The target was a response regulator from Leptolyngbya sp. PL-A3.

Target sequence: MPDSVYRILVVDDVLDNSFLLQTVLQAEGYEVECADNGQLALKKAELFSPHLILLDLMMPGMNGDEVVWKMQDSPNVSAIPIFLVTAYGESESIQSVEAHVEEIIHKPIDFENLLLRIKNLLVNKEIF

Starting minibinder sequence: LLREYRRYVRRQLRRSSPEFDDFFNYLLGKLDAIEADGSLSEAEIRERIAEIDDTLQQFLNYAPPQ

Predicted structure:
Amino acid sequence: MPDSVYRILVVDDVLDNSFLLQTVLQAEGYEVECADNGQLALKKAELFSPHLILLDLMMPGMNGDEVVWKMQDSPNVSAIPIFLVTAYGESESIQSVEAHVEEIIHKPIDFENLLLRIKNLLVNKEIF
Amino acid sequence: LLREYRRYVRRQLRRSSPEFDDFFNYLLGKLDAIEADGSLSEAEIRERIAEIDDTLQQFLNYAPPQ
């Protein structure tokens, strides 16, 4: 593996989803932490300093849209790119935050396509 | 080797819940990439399959087939 290890925070309240993402991302050489709610996600974004956050939109308590807004308000984490993960039919929920996320990833997740988008963002040094 | 392992992966897919189809399609896609890469030696193919199997075994330990 390269000496340079990218860190990814996965935020999803459904354990099967976060386990699958963690398993796939770790198999591809990323360092991964998971958060199962928005408050833990905000805390881990500061402590883990991820290069990318994969954030599920629909979570009990604090939805992904609220997480995006709270991260925008936090100077330590506001620069971290976010891929928002959403199902079809959730388009009204994303309207308020889509300008503040890097990509919107629609379920069901195509892992090959997701990995390409991650590599383009992190490894290929997209436009700053 | 590759054909037999692909059949094994597909068997695990059939025994698993449909919610995990995307994970198995990811694994099958990695096997497709091995098959398409004409530059790999037999030893390299075995090594790549072993890495894929490590990933699959982590999943099976988490969500054993029922």

All structures and outcomes described here were computed, and none was measured in an experiment.

## Step 1: N25R

Asn25, in the binder's second helix, had no steady contact with the target. When N25R was introduced, predicted binding improved, and the variant became the template for further substitutions. Arg25 made no lasting contact either, so the contacts did not explain the gain.

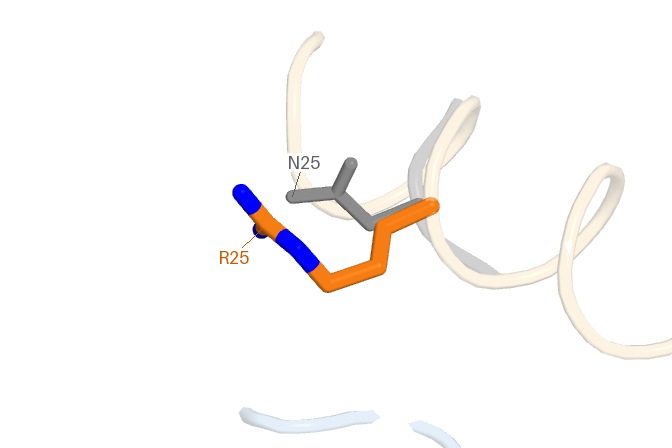
N25R, with no target residue close enough to draw; close-ups show the old side chain in gray, the new one in orange and target residues in blue. Throughout, dashed lines are the polar contacts of just the one model drawn; the discussion ignores those that don't recur across predictions.

## Step 2: F20H

Phe20, in the binder loop before the second helix, rested against the target's Asp16 and Leu20. As a result of F20H, predicted affinity fell sharply, and the template was kept. The variant could not be placed reliably on the target. A smaller, more polar ring probably made a poor partner for the target's leucine.

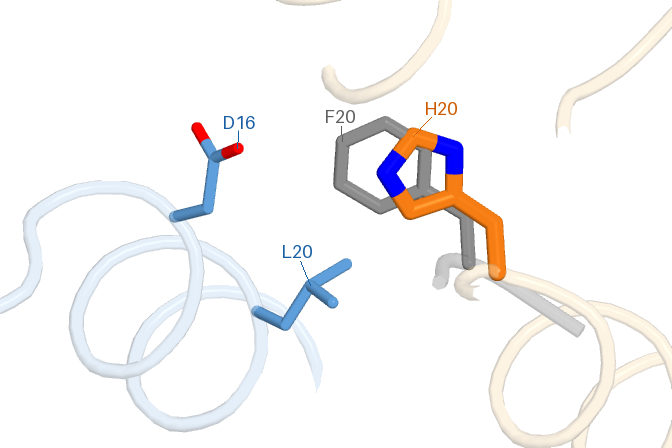
F20H with the target's Asp16 and Leu20.

## Step 3: K30E

Lys30, in the binder's second helix, formed a salt bridge with the target's Glu28. K30E was a large loss for modelled binding and was dropped. The binder adopted a different pose, with Glu30 near the like-charged Asp16 of the target. Reversing the charge presumably turned the attraction to Glu28 into repulsion.

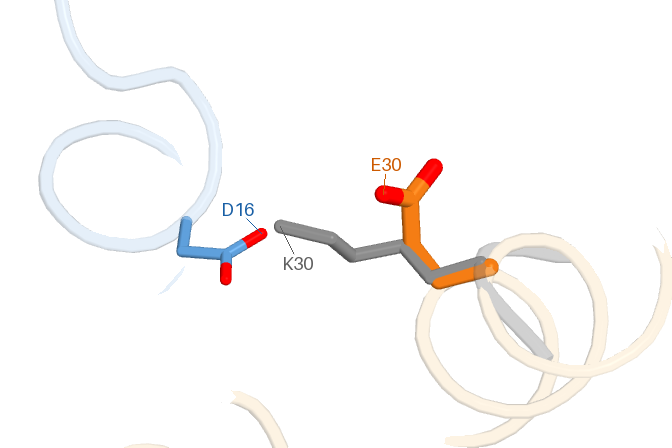
K30E with the target's Asp16, the old binder laid onto the new pose.

## Step 4: Y62F

Tyr62, in the binder's third helix, lay against the target's Leu15, Asp16 and Phe19 and hydrogen-bonded to both the side chain and backbone of Asp16. Once Y62F was in the sequence, expected affinity was much lower, so the tyrosine stayed. Phe62 kept the packing but lost the hydrogen bonds, suggesting that the hydroxyl was an important anchor.

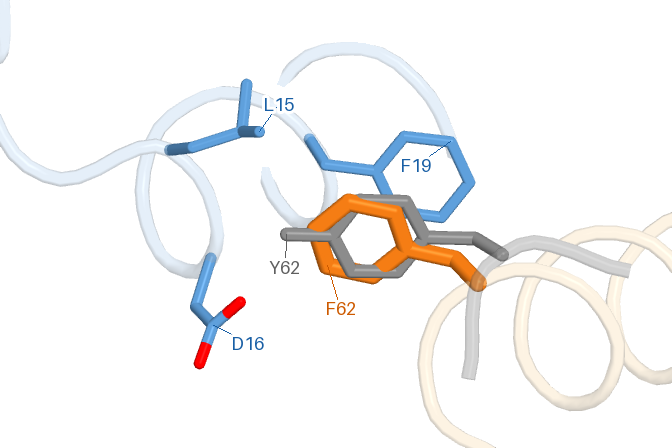
Y62F with the target's Leu15, Asp16 and Phe19.

## Step 5: Q58N

Gln58, also in the binder's third helix, only grazed the target's Phe19, Thr23 and Gln26. With Q58N, predicted binding weakened greatly, and the substitution was discarded. No dependable pose emerged. Asparagine is shorter and less suited to helices, which may have mattered, but such light contacts did not account for so large a loss.

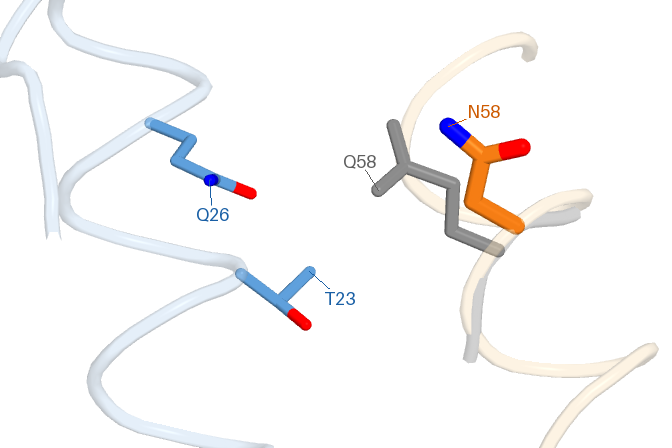
Q58N with the target's Thr23 and Gln26.

## Step 6: F23I

Phe23, in the binder's second helix, sat against the target's Leu20 and Val24. With F23I in place, computed binding was weaker than for the template, which was retained. Ile23 still met Leu20 but no longer Val24. The shorter, branched side chain apparently covered less of this hydrophobic patch.

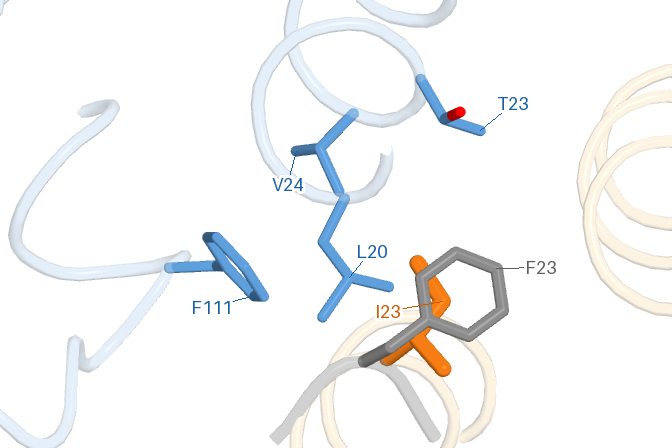
F23I with the target's Leu20, Thr23, Val24 and Phe111.

## Step 7: Y26F

Tyr26, in the binder's second helix, nestled among the target's Val24, Glu28, Phe111 and Leu115 and hydrogen-bonded to Glu28. When Y26F was introduced, predicted binding was greatly weakened, and the template stood. The variant's placement was uncertain. Only the hydroxyl had been removed, so its bond to Glu28 probably helped hold the ring in position.

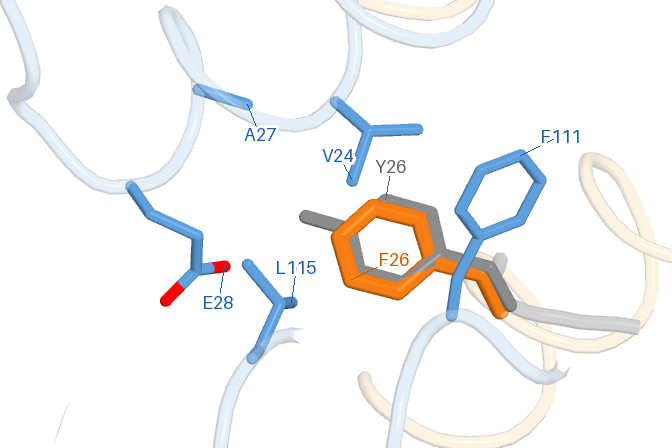
Y26F with the target's Val24, Ala27, Glu28, Phe111 and Leu115.

## Step 8: F20L

This step returned to the binder's Phe20, which touched the target's Asp16 and Leu20. As a result of F20L, modelled affinity decreased steeply, and the substitution was set aside. Again no convincing pose was found. Taken with the histidine result, this suggested that the site needed a large aromatic ring, and that neither hydrophobicity nor aromaticity was enough alone.

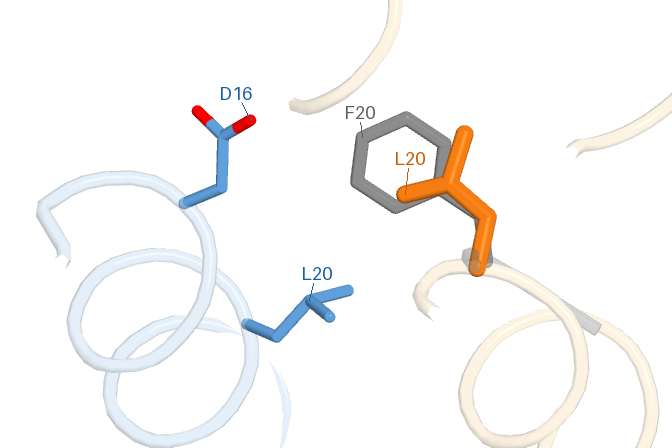
F20L with the target's Asp16 and Leu20.

## Step 9: D22N

Asp22, in the binder's second helix, leaned on the target's Phe111. D22N was a gain for predicted binding and joined N25R in the template. Asn22 kept that contact and added a hydrogen bond to the backbone of the target's Ile109. An amide can donate such a bond where a carboxylate cannot, and shedding a negative charge beside a nonpolar ring may also have helped.

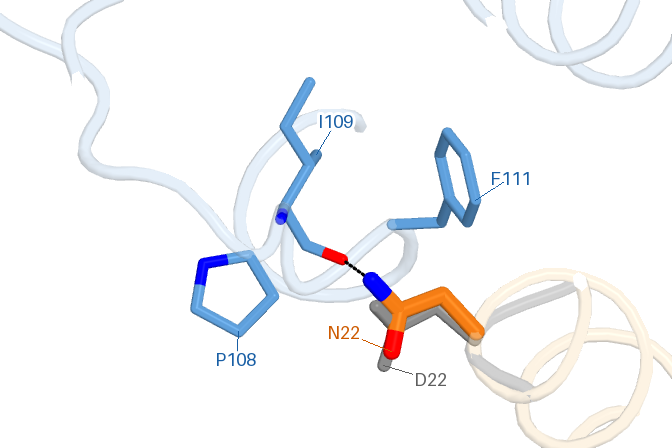
D22N with the target's Pro108, Ile109 and Phe111.

## Step 10: A63F

Ala63, in the loop after the binder's third helix, made no persistent target contact. Once A63F was in the sequence, computed affinity was higher, and the substitution was carried forward. Phe63 settled against the target's Asp16 and Phe19, probably burying surface that alanine could not reach.

Other contacts shifted as well. The binder's Asn22 now packed against the target's Ile109, its Glu19 was no longer near the like-charged Asp16, and its Tyr62 lost touch with Leu15.

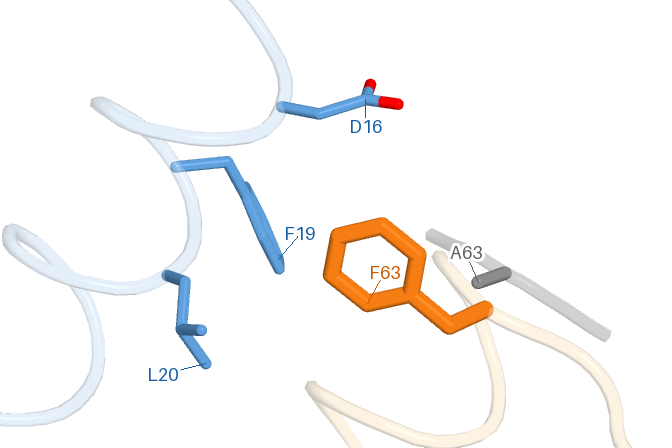
A63F with the target's Asp16, Phe19 and Leu20.

## Step 11: F23L

The binder's Phe23 still covered the target's Leu20 and Val24. With F23L, predicted binding weakened severely, and the template was unchanged. Leu23 only brushed the target's Leu20, Val24 and Phe111, and a new contact between the binder's Phe63 and Leu20 did not compensate. Like isoleucine, leucine seemed unable to fill the space of the ring.

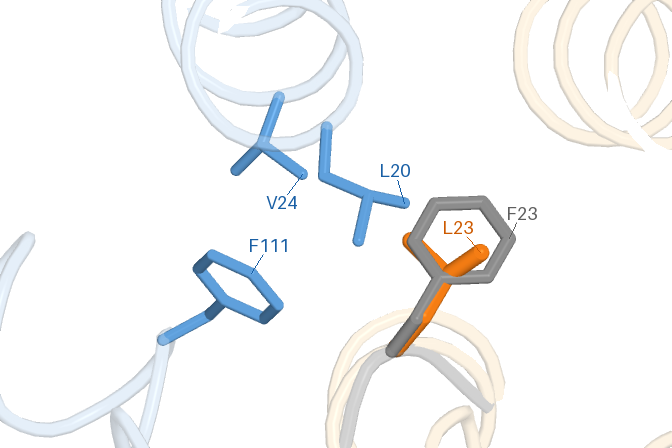
F23L with the target's Leu20, Val24 and Phe111.

## Step 12: G38P

Gly38, in the loop between the binder's second and third helices, had no stable contact with the target. With G38P in place, expected binding was about the same as for the template, so it was not adopted. Pro38 also stayed clear of the target, although the binder's Asn22 lost its packing against the target's Ile109. The loop apparently tolerated a stiffer residue without benefiting from it.

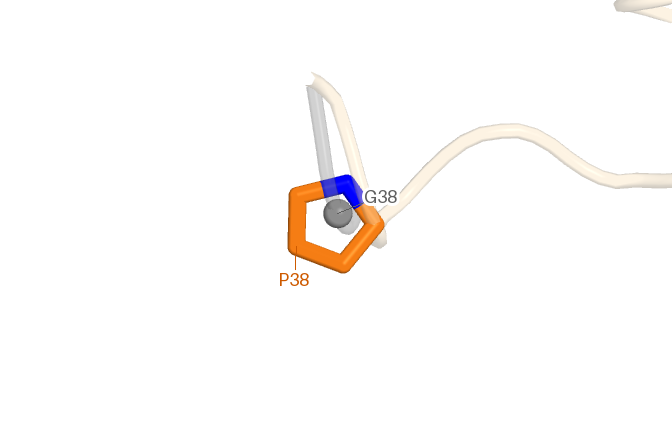
G38P, with no target residue close enough to draw.

## Step 13: K30H

The binder's Lys30 remained paired with the target's Glu28. When K30H was introduced, modelled binding became far weaker, and the lysine was kept. His30 hydrogen-bonded to Glu28 in place of the salt bridge, and the binder's Asn22 stopped packing against the target's Ile109. Histidine is mostly neutral, so this result and K30E both pointed to a need for positive charge.

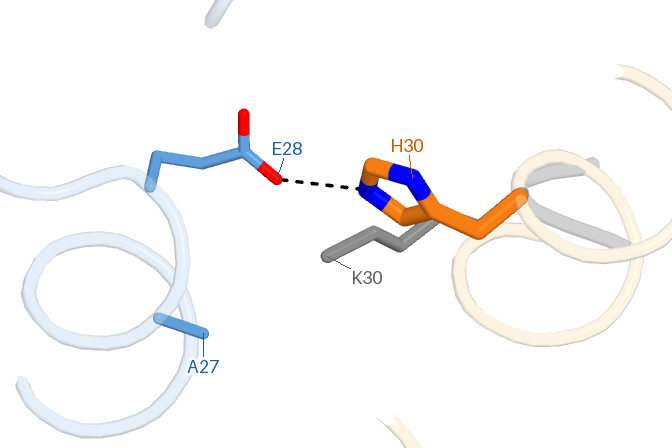
K30H with the target's Ala27 and Glu28.

## Step 14: Y26E

The binder's Tyr26 now touched the target's Glu112 as well as Val24, Glu28, Phe111 and Leu115, and still hydrogen-bonded to Glu28. As a result of Y26E, predicted affinity dropped heavily, and the variant was abandoned. Its binding position could not be established with confidence. Glutamate lacked both the ring and the donor hydroxyl, and was probably repelled by the target's nearby acids.

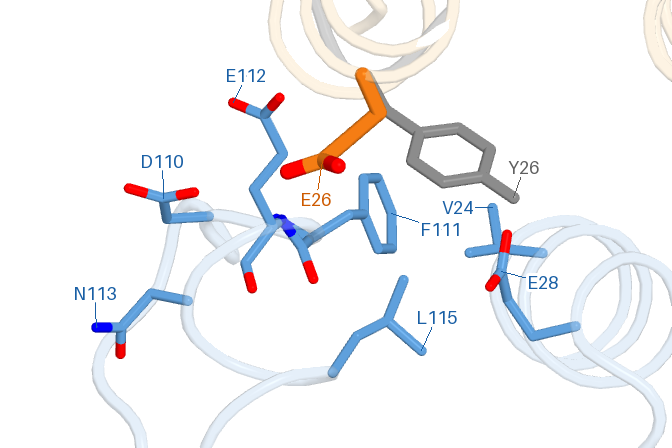
Y26E laid onto the earlier design's pose, with target residues including Val24, Glu28, Phe111, Glu112 and Leu115.

## Step 15: F20Y

By this point, the binder's Phe20 packed only against the target's Leu20. F20Y made little difference to computed binding, and the template kept phenylalanine. Tyr20 made the same contact. Unlike histidine and leucine, tyrosine preserved the six-membered ring, which seemed to be the feature that counted.

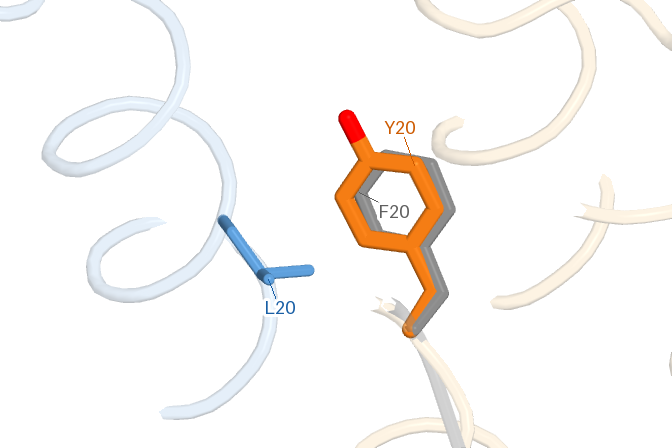
F20Y with the target's Leu20.

## Step 16: N22Y

The binder's Asn22 touched the target's Ile109 and Phe111 and hydrogen-bonded to the Ile109 backbone. Once N22Y was in the sequence, predicted affinity was essentially unchanged, so asparagine remained. Tyr22 gave up the hydrogen bond but spread across the target's Pro108, Ile109, Asp110 and Phe111. Broader packing plausibly offset the lost bond.

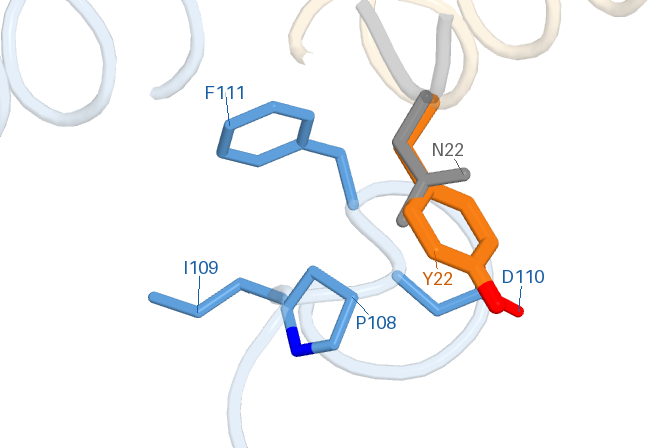
N22Y with the target's Pro108, Ile109, Asp110 and Phe111.

## Step 17: F63Y

The binder's Phe63 lay against the target's Asp16 and Phe19. With F63Y, modelled binding weakened drastically, and the substitution was not retained. Tyr63 kept both contacts and added a hydrogen bond to the Asp16 backbone, while the binder's Asn22 lost its packing against the target's Ile109. These changes did not readily explain the size of the loss, though burying the hydroxyl may have cost more than its bond returned.

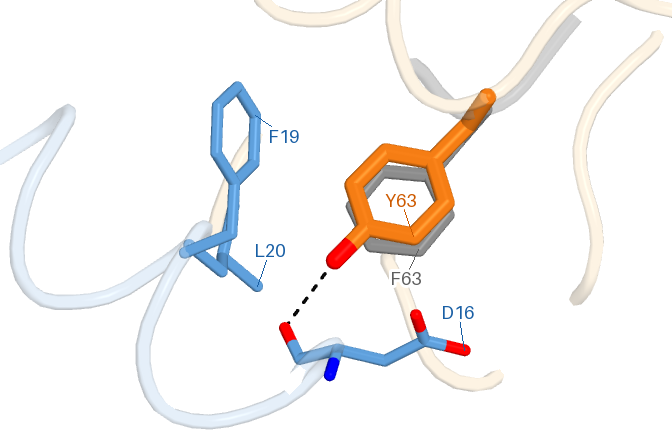
F63Y with the target's Asp16, Phe19 and Leu20.

## Step 18: F23Y

The binder's Phe23 was seated on the target's Leu20 and Val24. With F23Y in place, predicted binding was much weaker than for the template, which was kept. Tyr23 touched the same residues, so the contacts alone gave no explanation. A hydroxyl may have been unwelcome in this nonpolar patch, which appeared to need a ring without a polar tip.

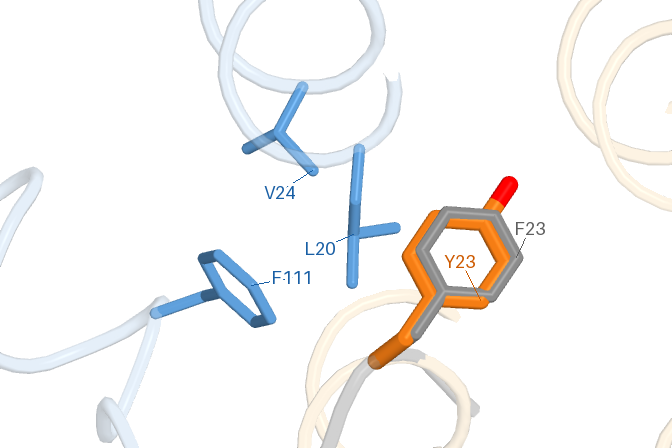
F23Y with the target's Leu20, Val24 and Phe111.

## The final design

The best design was the template from step 10, carrying D22N/N25R/A63F. Its interface was modelled with confidence, and it was predicted to bind far better than the starting minibinder.

Final sequence: LLREYRRYVRRQLRRSSPEFDNFFRYLLGKLDAIEADGSLSEAEIRERIAEIDDTLQQFLNYFPPQ

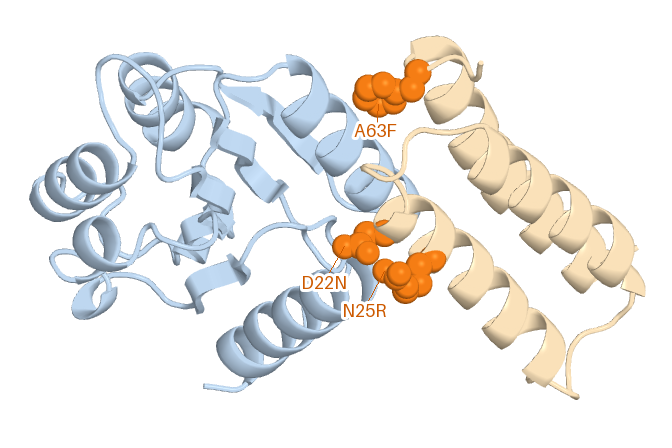
The whole final complex, with the target in pale blue, the binder in pale orange and the side chains that differ from the start as orange spheres.

## What the target wanted

The predictions favored aromatic binder residues along the target helix running from Asp16 to Glu28. Position 20 accepted phenylalanine or tyrosine against the target's Leu20, while phenylalanine was the best residue tried at 23, over Leu20 and Val24, and at 63, beside Asp16 and Phe19. The binder's Thr55 and Phe59 also touched this helix but were never varied.

The target's acids called for specific partners: the binder's Tyr62 hydroxyl for Asp16, and its Tyr26 hydroxyl and Lys30 charge for Glu28. Binder position 22 favored a neutral residue, asparagine or tyrosine, beside the target's Ile109 and Phe111. The binder's Arg25 and Gln58 were also preferred, for reasons the contacts left unclear.

The predictions argued against smaller side chains at binder positions 20 and 23, acids at 22, 26 and 30, and histidine at 30. They also disfavored removing the hydroxyl at 26 or 62 and adding one at 23 or 63, so the choice between phenylalanine and tyrosine had to be made site by site.